# Designing a nanobody against a helix-turn-helix protein

The target was a helix-turn-helix XRE domain protein from Desulfuromonadales.

Target sequence: MKRPDAKEMKRLRQEFFNDIEEGRITLAEATRRMRKILGMNRREYAEKVLKIGFETLQAVETGKGNPTLKTLKIIGAPFGLEVGFVRKKGE

Starting nanobody, numbered sequentially along the chain: EVKLVESGGGLVQPGGSLRLSCAASGFTISNADMGWYRQTPGKQRDLVADIIILDFTAYGDSVKGRFTISRDNTKNTVYLQMNSLKPEDTAVYYCARDRSVGNRLYDYWGQGTQVTVSS

A model of the two together, with the target as the first chain:
Amino acid sequence: MKRPDAKEMKRLRQEFFNDIEEGRITLAEATRRMRKILGMNRREYAEKVLKIGFETLQAVETGKGNPTLKTLKIIGAPFGLEVGFVRKKGE
Amino acid sequence: EVKLVESGGGLVQPGGSLRLSCAASGFTISNADMGWYRQTPGKQRDLVADIIILDFTAYGDSVKGRFTISRDNTKNTVYLQMNSLKPEDTAVYYCARDRSVGNRLYDYWGQGTQVTVSS
Repeated sequence: MKRPDAKEMKRLRQEFFNDIEEGRITLAEATRRMRKILGMNRREYAEKVLKIGFETLQAVETGKGNPTLKTLKIIGAPFGLEVGFVRKKGE
Repeated sequence: EVKLVESGGGLVQPGGSLRLSCAASGFTISNADMGWYRQTPGKQRDLVADIIILDFTAYGDSVKGRFTISRDNTKNTVYLQMNSLKPEDTAVYYCARDRSVGNRLYDYWGQGTQVTVSS
């Protein structure tokens, strides 16, 4: 996969934030999208960016883990995201 | 309030070097995308260099290998080291901030600093 340049990273990040605001993206997909925006494989991202275990990141990206609040804060930090509640849509 | 103040421009001979500084206040540069752009009369502003999240960088094709963007978060300052300067690098250089939070993008620009490369 070709790594995006900074201009393309900015565009992809804006699109990602729009999807988050619309409530159309799961935690697993959001986590994977953040990594792909930076053009990094899972091991590179876990070790060099997040400083967490490869299996920890893998579990979140596949929806199979029970991540701690600390892990979620770490995952959101590079993109300036915080952990919180959102109101459900479609009621 | 957000403020960006550029400095370090001037007159330099071809092949010379300059280091531009952009002192920021009103926000923390480590949480923002920062960049240098340049403009010659009659043309649009061109991307010179970006430094974004995690200090990933990108450069305009004509400056790649010659210019280096960096930042010092303790001084809240962004730098542009310009080496091997050419007459075509003559322009007003602007420091800019892109968005820091949320779904909105903001552009904020400094006043600019003139760089002139001439014998």

All structures and binding effects described here were predicted, and none were measured.

## CDR2 and its neighbours in CDR3

The first mutant carried D50G+I53Y, both in CDR2. The reference, at this point the starting nanobody, could not be placed reliably on the target, so the old residues had no assignable contacts. According to the structural model, the pair decreased binding. The mutant's placement was also uncertain, leaving no contacts to explain the loss, and it was dropped.

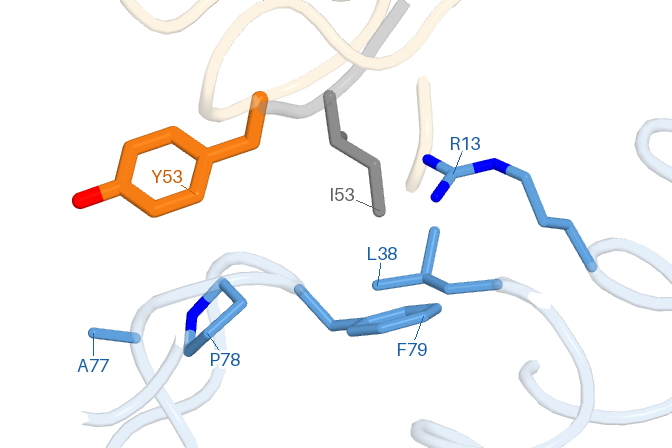
I53Y is shown near target R13, L38, P78 and F79, with the old side chain gray, the new one orange and the target's residues blue. Each close-up shows one of several predicted models, with close polar atoms joined by dashes; the description keeps to bonds found in a majority of the models.

I52Y+I53E+D107Y replaced two CDR2 isoleucines and a CDR3 aspartate, again with no defined contacts beforehand. What these mutations did was boost predicted binding, and the mutant became the reference. A credible complex emerged: Y52 lay against target M9 and R13, E53 met target P78, and Y107 grazed target K10. An aromatic ring plausibly suited the long methionine and arginine side chains, although no single mutation could be credited.

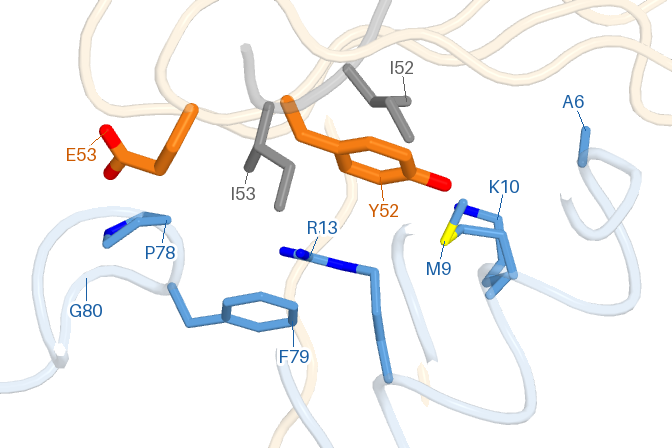
I52Y and I53E are shown with target M9, R13, P78 and nearby residues.

A58G+S100Y altered a CDR2 alanine that rested on target A6 and M9 and a CDR3 serine that only brushed target Q14. The change greatly decreased the nanobody's predicted affinity, so the reference stood. The mutant had no dependable binding mode. Glycine may have removed a useful methyl group and loosened the backbone, or tyrosine may have fitted poorly at position 100.

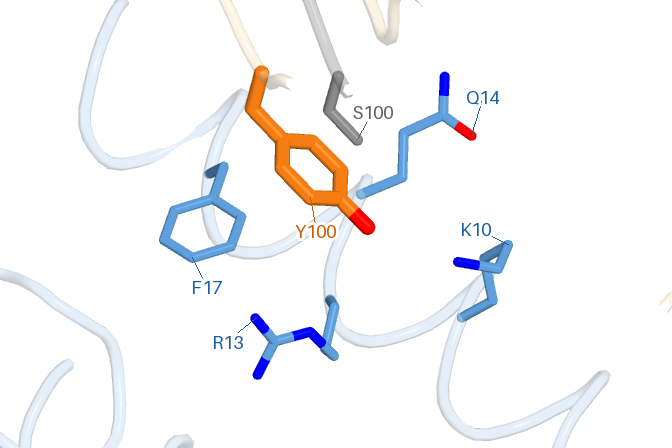
S100Y is shown with target K10, R13, Q14 and F17.

D98S+Y107W changed two CDR3 residues near target K10, with which D98 formed a salt bridge and Y107 made marginal contact. Against the reference, the computed outcome was a large loss, and the mutant could not be positioned with confidence. Serine may have been too small to offer the lysine anything in place of the charge, or tryptophan may have been too bulky.

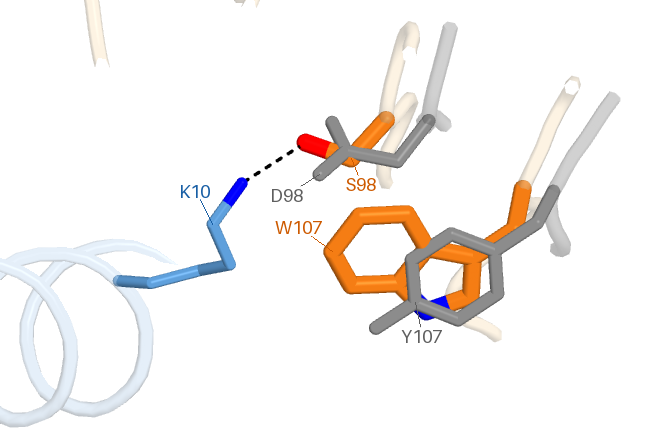
D98S and Y107W are shown beside target K10.

In Y52R+L105Q, the outgoing tyrosine had lain against target M9 and R13, and the CDR3 leucine against target K10. The model indicated a sharp decrease in binding and gave no trustworthy complex. An arginine at position 52 would bring positive charge close to target R13, while glutamine would be a more polar partner for the lysine's hydrocarbon stem. Either could have contributed.

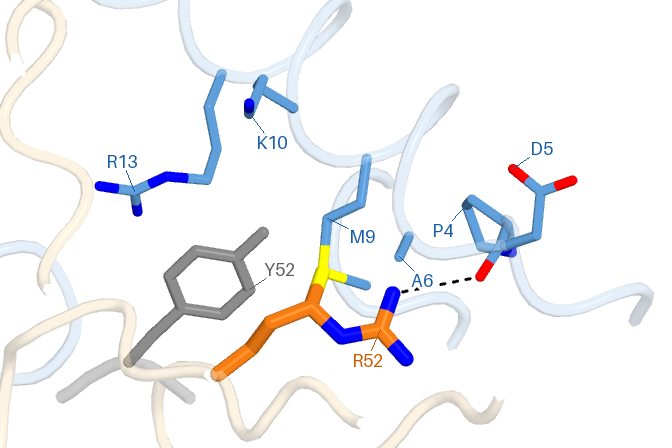
Y52R is shown with target A6, M9, K10 and R13.

A58Q+L105T put polar side chains in place of the alanine touching target A6 and M9 and the leucine touching target K10. Its effect was to reduce predicted binding severely, and the reference was kept. No new contacts could be assigned. Both sites may have preferred nonpolar side chains, and glutamine may also have needed more room than position 58 offered.

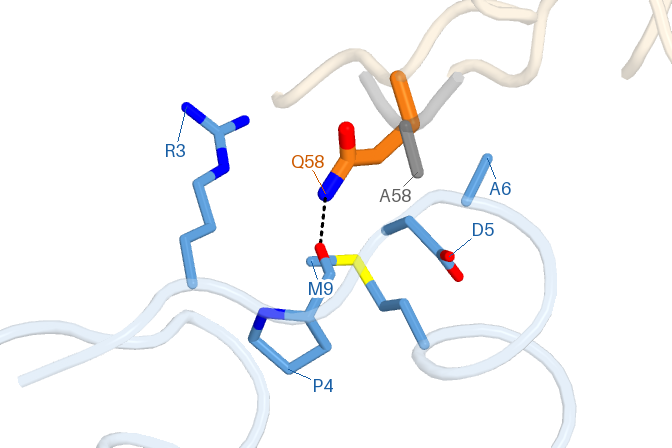
A58Q is shown with target R3, P4, D5, A6 and M9.

Y59G+R104H involved a CDR2 tyrosine whose backbone was hydrogen-bonded to that of target A6, and a CDR3 arginine that just reached target Q14. This change lowered the expected affinity and left the binding mode unresolved. Glycine can still form backbone hydrogen bonds, so any harm at position 59 more likely came from added flexibility. The histidine's share was unknown.

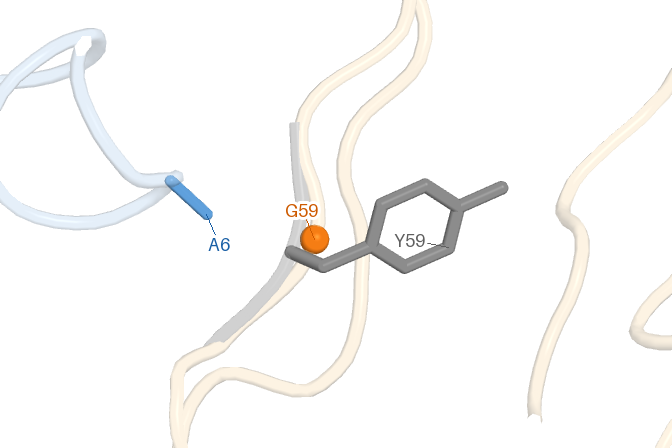
Y59G is shown beside target A6.

## The target helix around R13 and Q14

Y52F+S100F removed the hydroxyl from the ring contacting target M9 and R13, and replaced the serine that skimmed target Q14. Relative to the reference, the predicted outcome was a large gain, and both mutations were carried forward.

F52 kept the tyrosine's partners and also reached target L38, while F100 settled against target R13, Q14 and F17. Salt bridges appeared elsewhere, between binder D33 and target K10 and between binder D50 and target R13. The rings probably buried more nonpolar surface and seated the helix nearer those aspartates, though their separate contributions were not resolved.

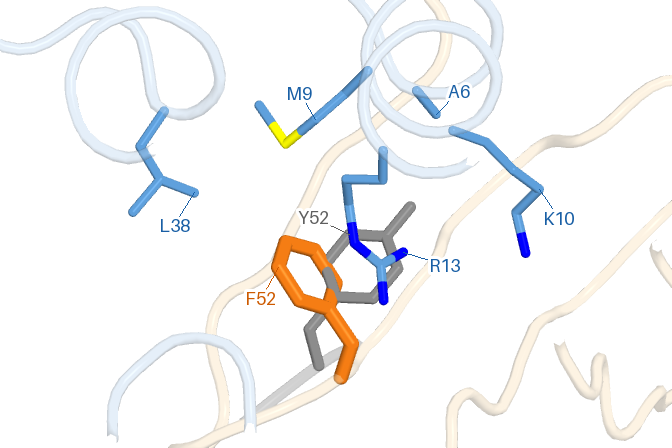
Y52F is shown with target M9, R13, L38 and neighbouring residues.

E53P+N103K replaced the CDR2 glutamate lying along target P78, F79 and G80, and the CDR3 asparagine touching target N18. According to the model, binding fell steeply, and the mutant was set aside.

P53 retained only target P78. K103 made a backbone hydrogen bond to target Q14 and a salt bridge with target E22, and binder F56 reached target M40. However, binder D33 and D50 lost their salt bridges to target K10 and R13. New contacts at the edge apparently could not repay losses at the centre.

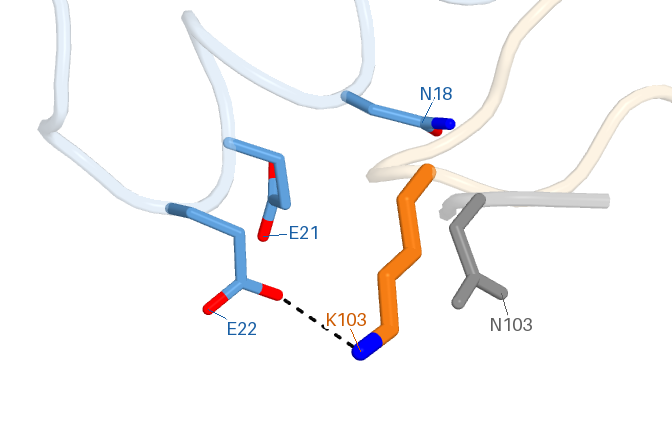
N103K is shown with target N18, E21 and E22.

A58L+F100Y enlarged the alanine beside target A6 and M9 and added a hydroxyl to the ring on target R13, Q14 and F17. What this did was cut predicted binding drastically, with no reliable placement remaining. Leucine is nonpolar, so any trouble at position 58 was probably a matter of size. The tyrosine could equally have been responsible.

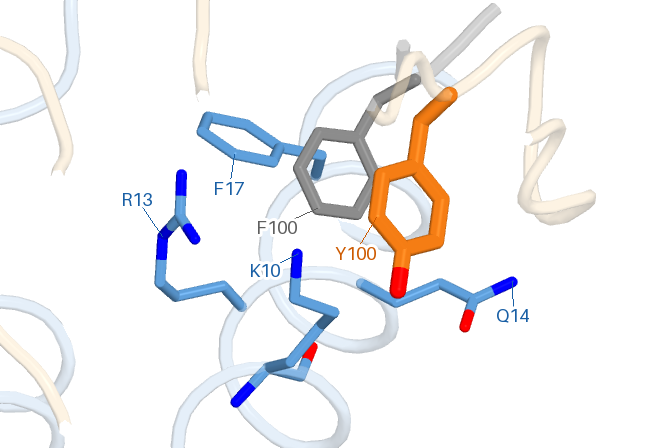
F100Y is laid onto the reference's pose, with target K10, R13, Q14 and F17.

F100Y+N103Y paired that same change on target R13, Q14 and F17 with replacement of the asparagine next to target N18. The mutations greatly decreased computed affinity, and the reference stayed.

This time the complex remained defined. Y100 kept target Q14 and F17 but lost R13, Y103 still touched target N18, and binder E53 gained a hydrogen bond to the backbone of target G80. Tyrosine at position 100 had now appeared in three heavy losses, suggesting that its hydroxyl was poorly accommodated, although it was never tested alone.

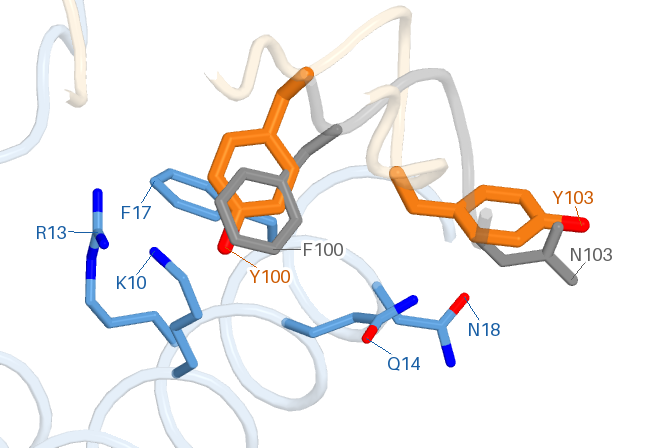
F100Y and N103Y are shown with target R13, Q14, F17 and N18.

## The patch at target P78 and the contacts around K10

L54F+D98T changed a CDR2 leucine resting on target P78 and the CDR3 aspartate paired with target K10. Compared with the reference, the modelled outcome was a gain, and this mutant took its place.

F54 spread across target V49, A77 and P78, and T98 both hydrogen-bonded to target K10 and lay against it. Binder E53 gave up target P78 and formed a salt bridge with target R13, binder F56 picked up P78, and the backbone of binder G102 bonded to target E21. The larger ring probably covered the nonpolar patch better. The salt bridge from position 98 was dispensable here, perhaps because threonine, unlike serine, offers a methyl group along with its hydroxyl.

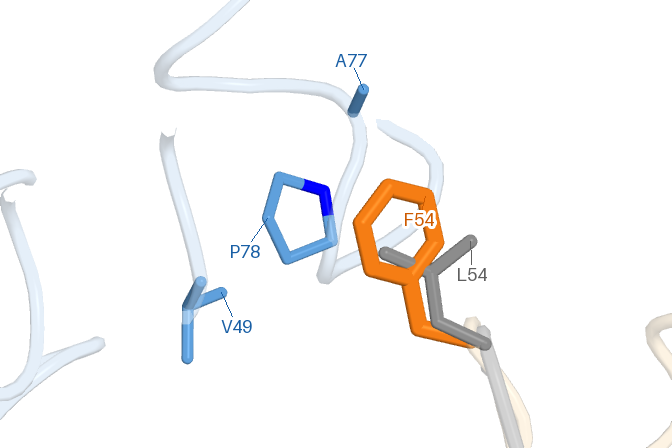
L54F is shown with target V49, A77 and P78.

F52M+T57N+F100P replaced the ring on target M9, R13 and L38, a CDR2 threonine whose backbone bonded to target R3, and the ring now spanning target K10, R13, Q14 and F17. In the model, binding decreased greatly and no convincing complex formed. Losing both aromatic surfaces was a likely cause, and proline may also have distorted CDR3.

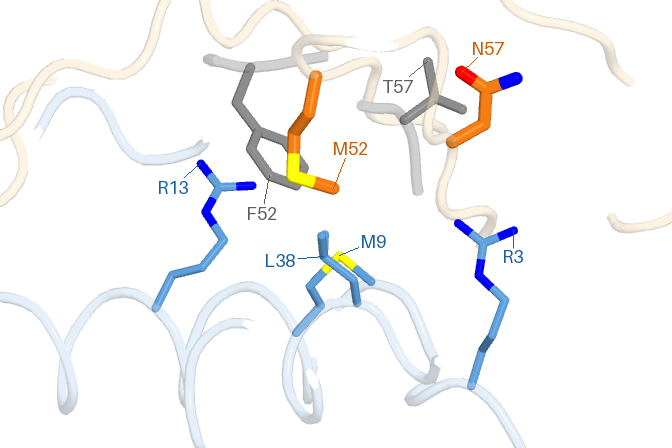
F52M and T57N are shown with target R3, M9, R13 and L38.

D33E+A58Y lengthened the CDR1 aspartate that formed salt bridges with target K10 and R13, and put a ring where alanine met target A6 and M9. The effect was to reduce expected binding sharply, leaving the nanobody's position uncertain. Glutamate preserved the charge but may have misplaced it. Crowding by tyrosine would also fit the earlier losses with larger residues at position 58.

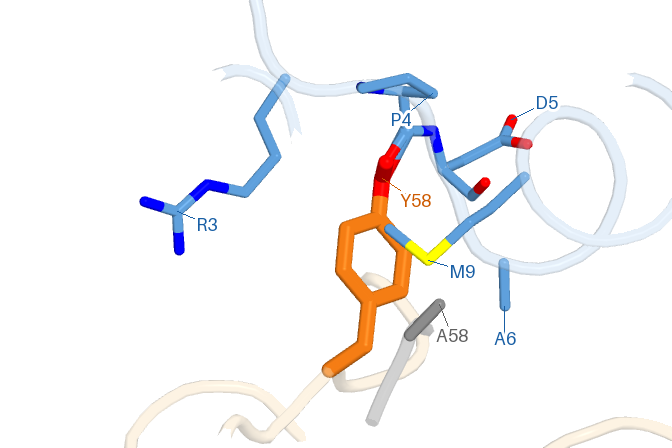
A58Y is shown with target R3, P4, D5, A6 and M9.

## The edges of the interface

F54Y+Y59N added a hydroxyl to the ring on target V49, A77 and P78, and shortened the residue sharing a backbone hydrogen bond with target A6. The change did not appreciably alter predicted affinity, so the reference was retained.

Y54 covered the same patch and N59 kept the backbone bond. Binder D61 gained contact with target D5, while T98 no longer lay closely against target K10. Position 54 apparently had room for a hydroxyl, and the main-chain contact at position 59 seemed not to need a ring.

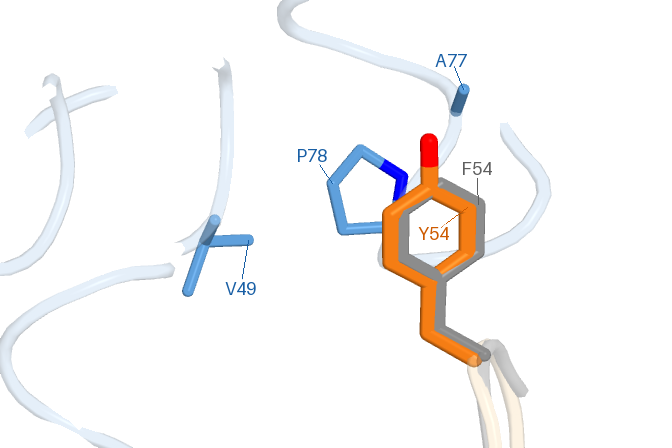
F54Y is shown with target V49, A77 and P78.

N103F+R104L made two CDR3 residues hydrophobic. N103 had formed a backbone hydrogen bond to target Q14, which R104 touched only lightly. Against the reference, the predicted outcome was a large loss, with no well-defined complex. The old contacts did not readily explain so large an effect, though these polar residues may have helped maintain the loop's shape.

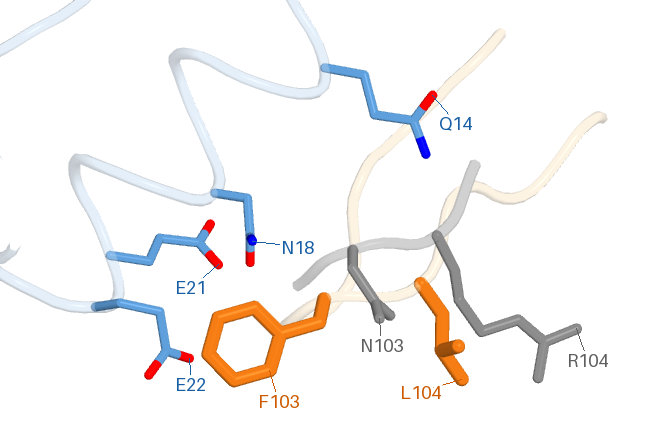
N103F and R104L are laid onto the reference's pose, with target Q14, N18, E21 and E22.

## The interface as a whole

The best design carried I52F+I53E+L54F+D98T+S100F+D107Y relative to the start. It was predicted to bind far better than the starting nanobody, with a confidently modelled interface.

Final sequence: EVKLVESGGGLVQPGGSLRLSCAASGFTISNADMGWYRQTPGKQRDLVADIFEFDFTAYGDSVKGRFTISRDNTKNTVYLQMNSLKPEDTAVYYCARTRFVGNRLYYYWGQGTQVTVSS

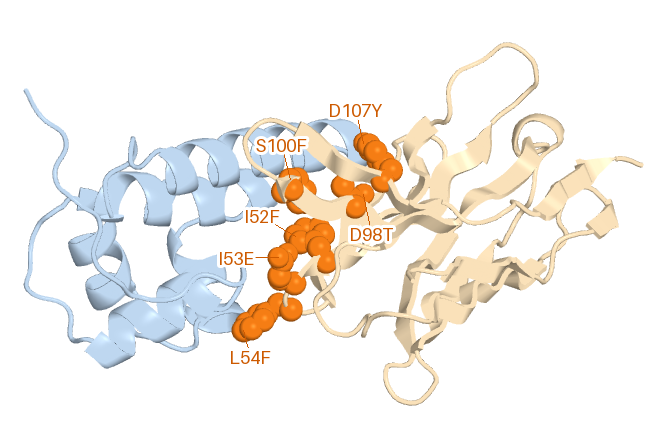
The whole final complex is shown with the target pale blue, the binder pale orange and the side chains that differ from the start as orange spheres.

The predictions favored a binder that surrounded target K10 and R13 with both negative charge and nonpolar surface. Binder D33 and D50 formed salt bridges with both residues, and E53 paired with R13. Binder Y37 and T98 hydrogen-bonded to the lysine, while L47 and L105 lay against it.

Around this centre, the predictions favored aromatic rings: phenylalanine at position 52 for target M9, R13 and L38, phenylalanine at 100 for the target helix from K10 to F17, and phenylalanine or tyrosine at 54 for target V49, A77 and P78, with binder F56 alongside. Alanine was the preferred residue at 58, facing target A6 and M9. Binder positions 57, 59, 102 and 103 contributed backbone hydrogen bonds.

Because mutations always came in combinations, the warnings are inferences. The predictions argued against larger residues at binder position 58, glycine at 58 or 59, proline at 53 or 100, tyrosine at 100, and loss of the ring at 52. They also favored keeping aspartate at 33, leucine over polar residues at 105, and asparagine over lysine or an aromatic residue at 103.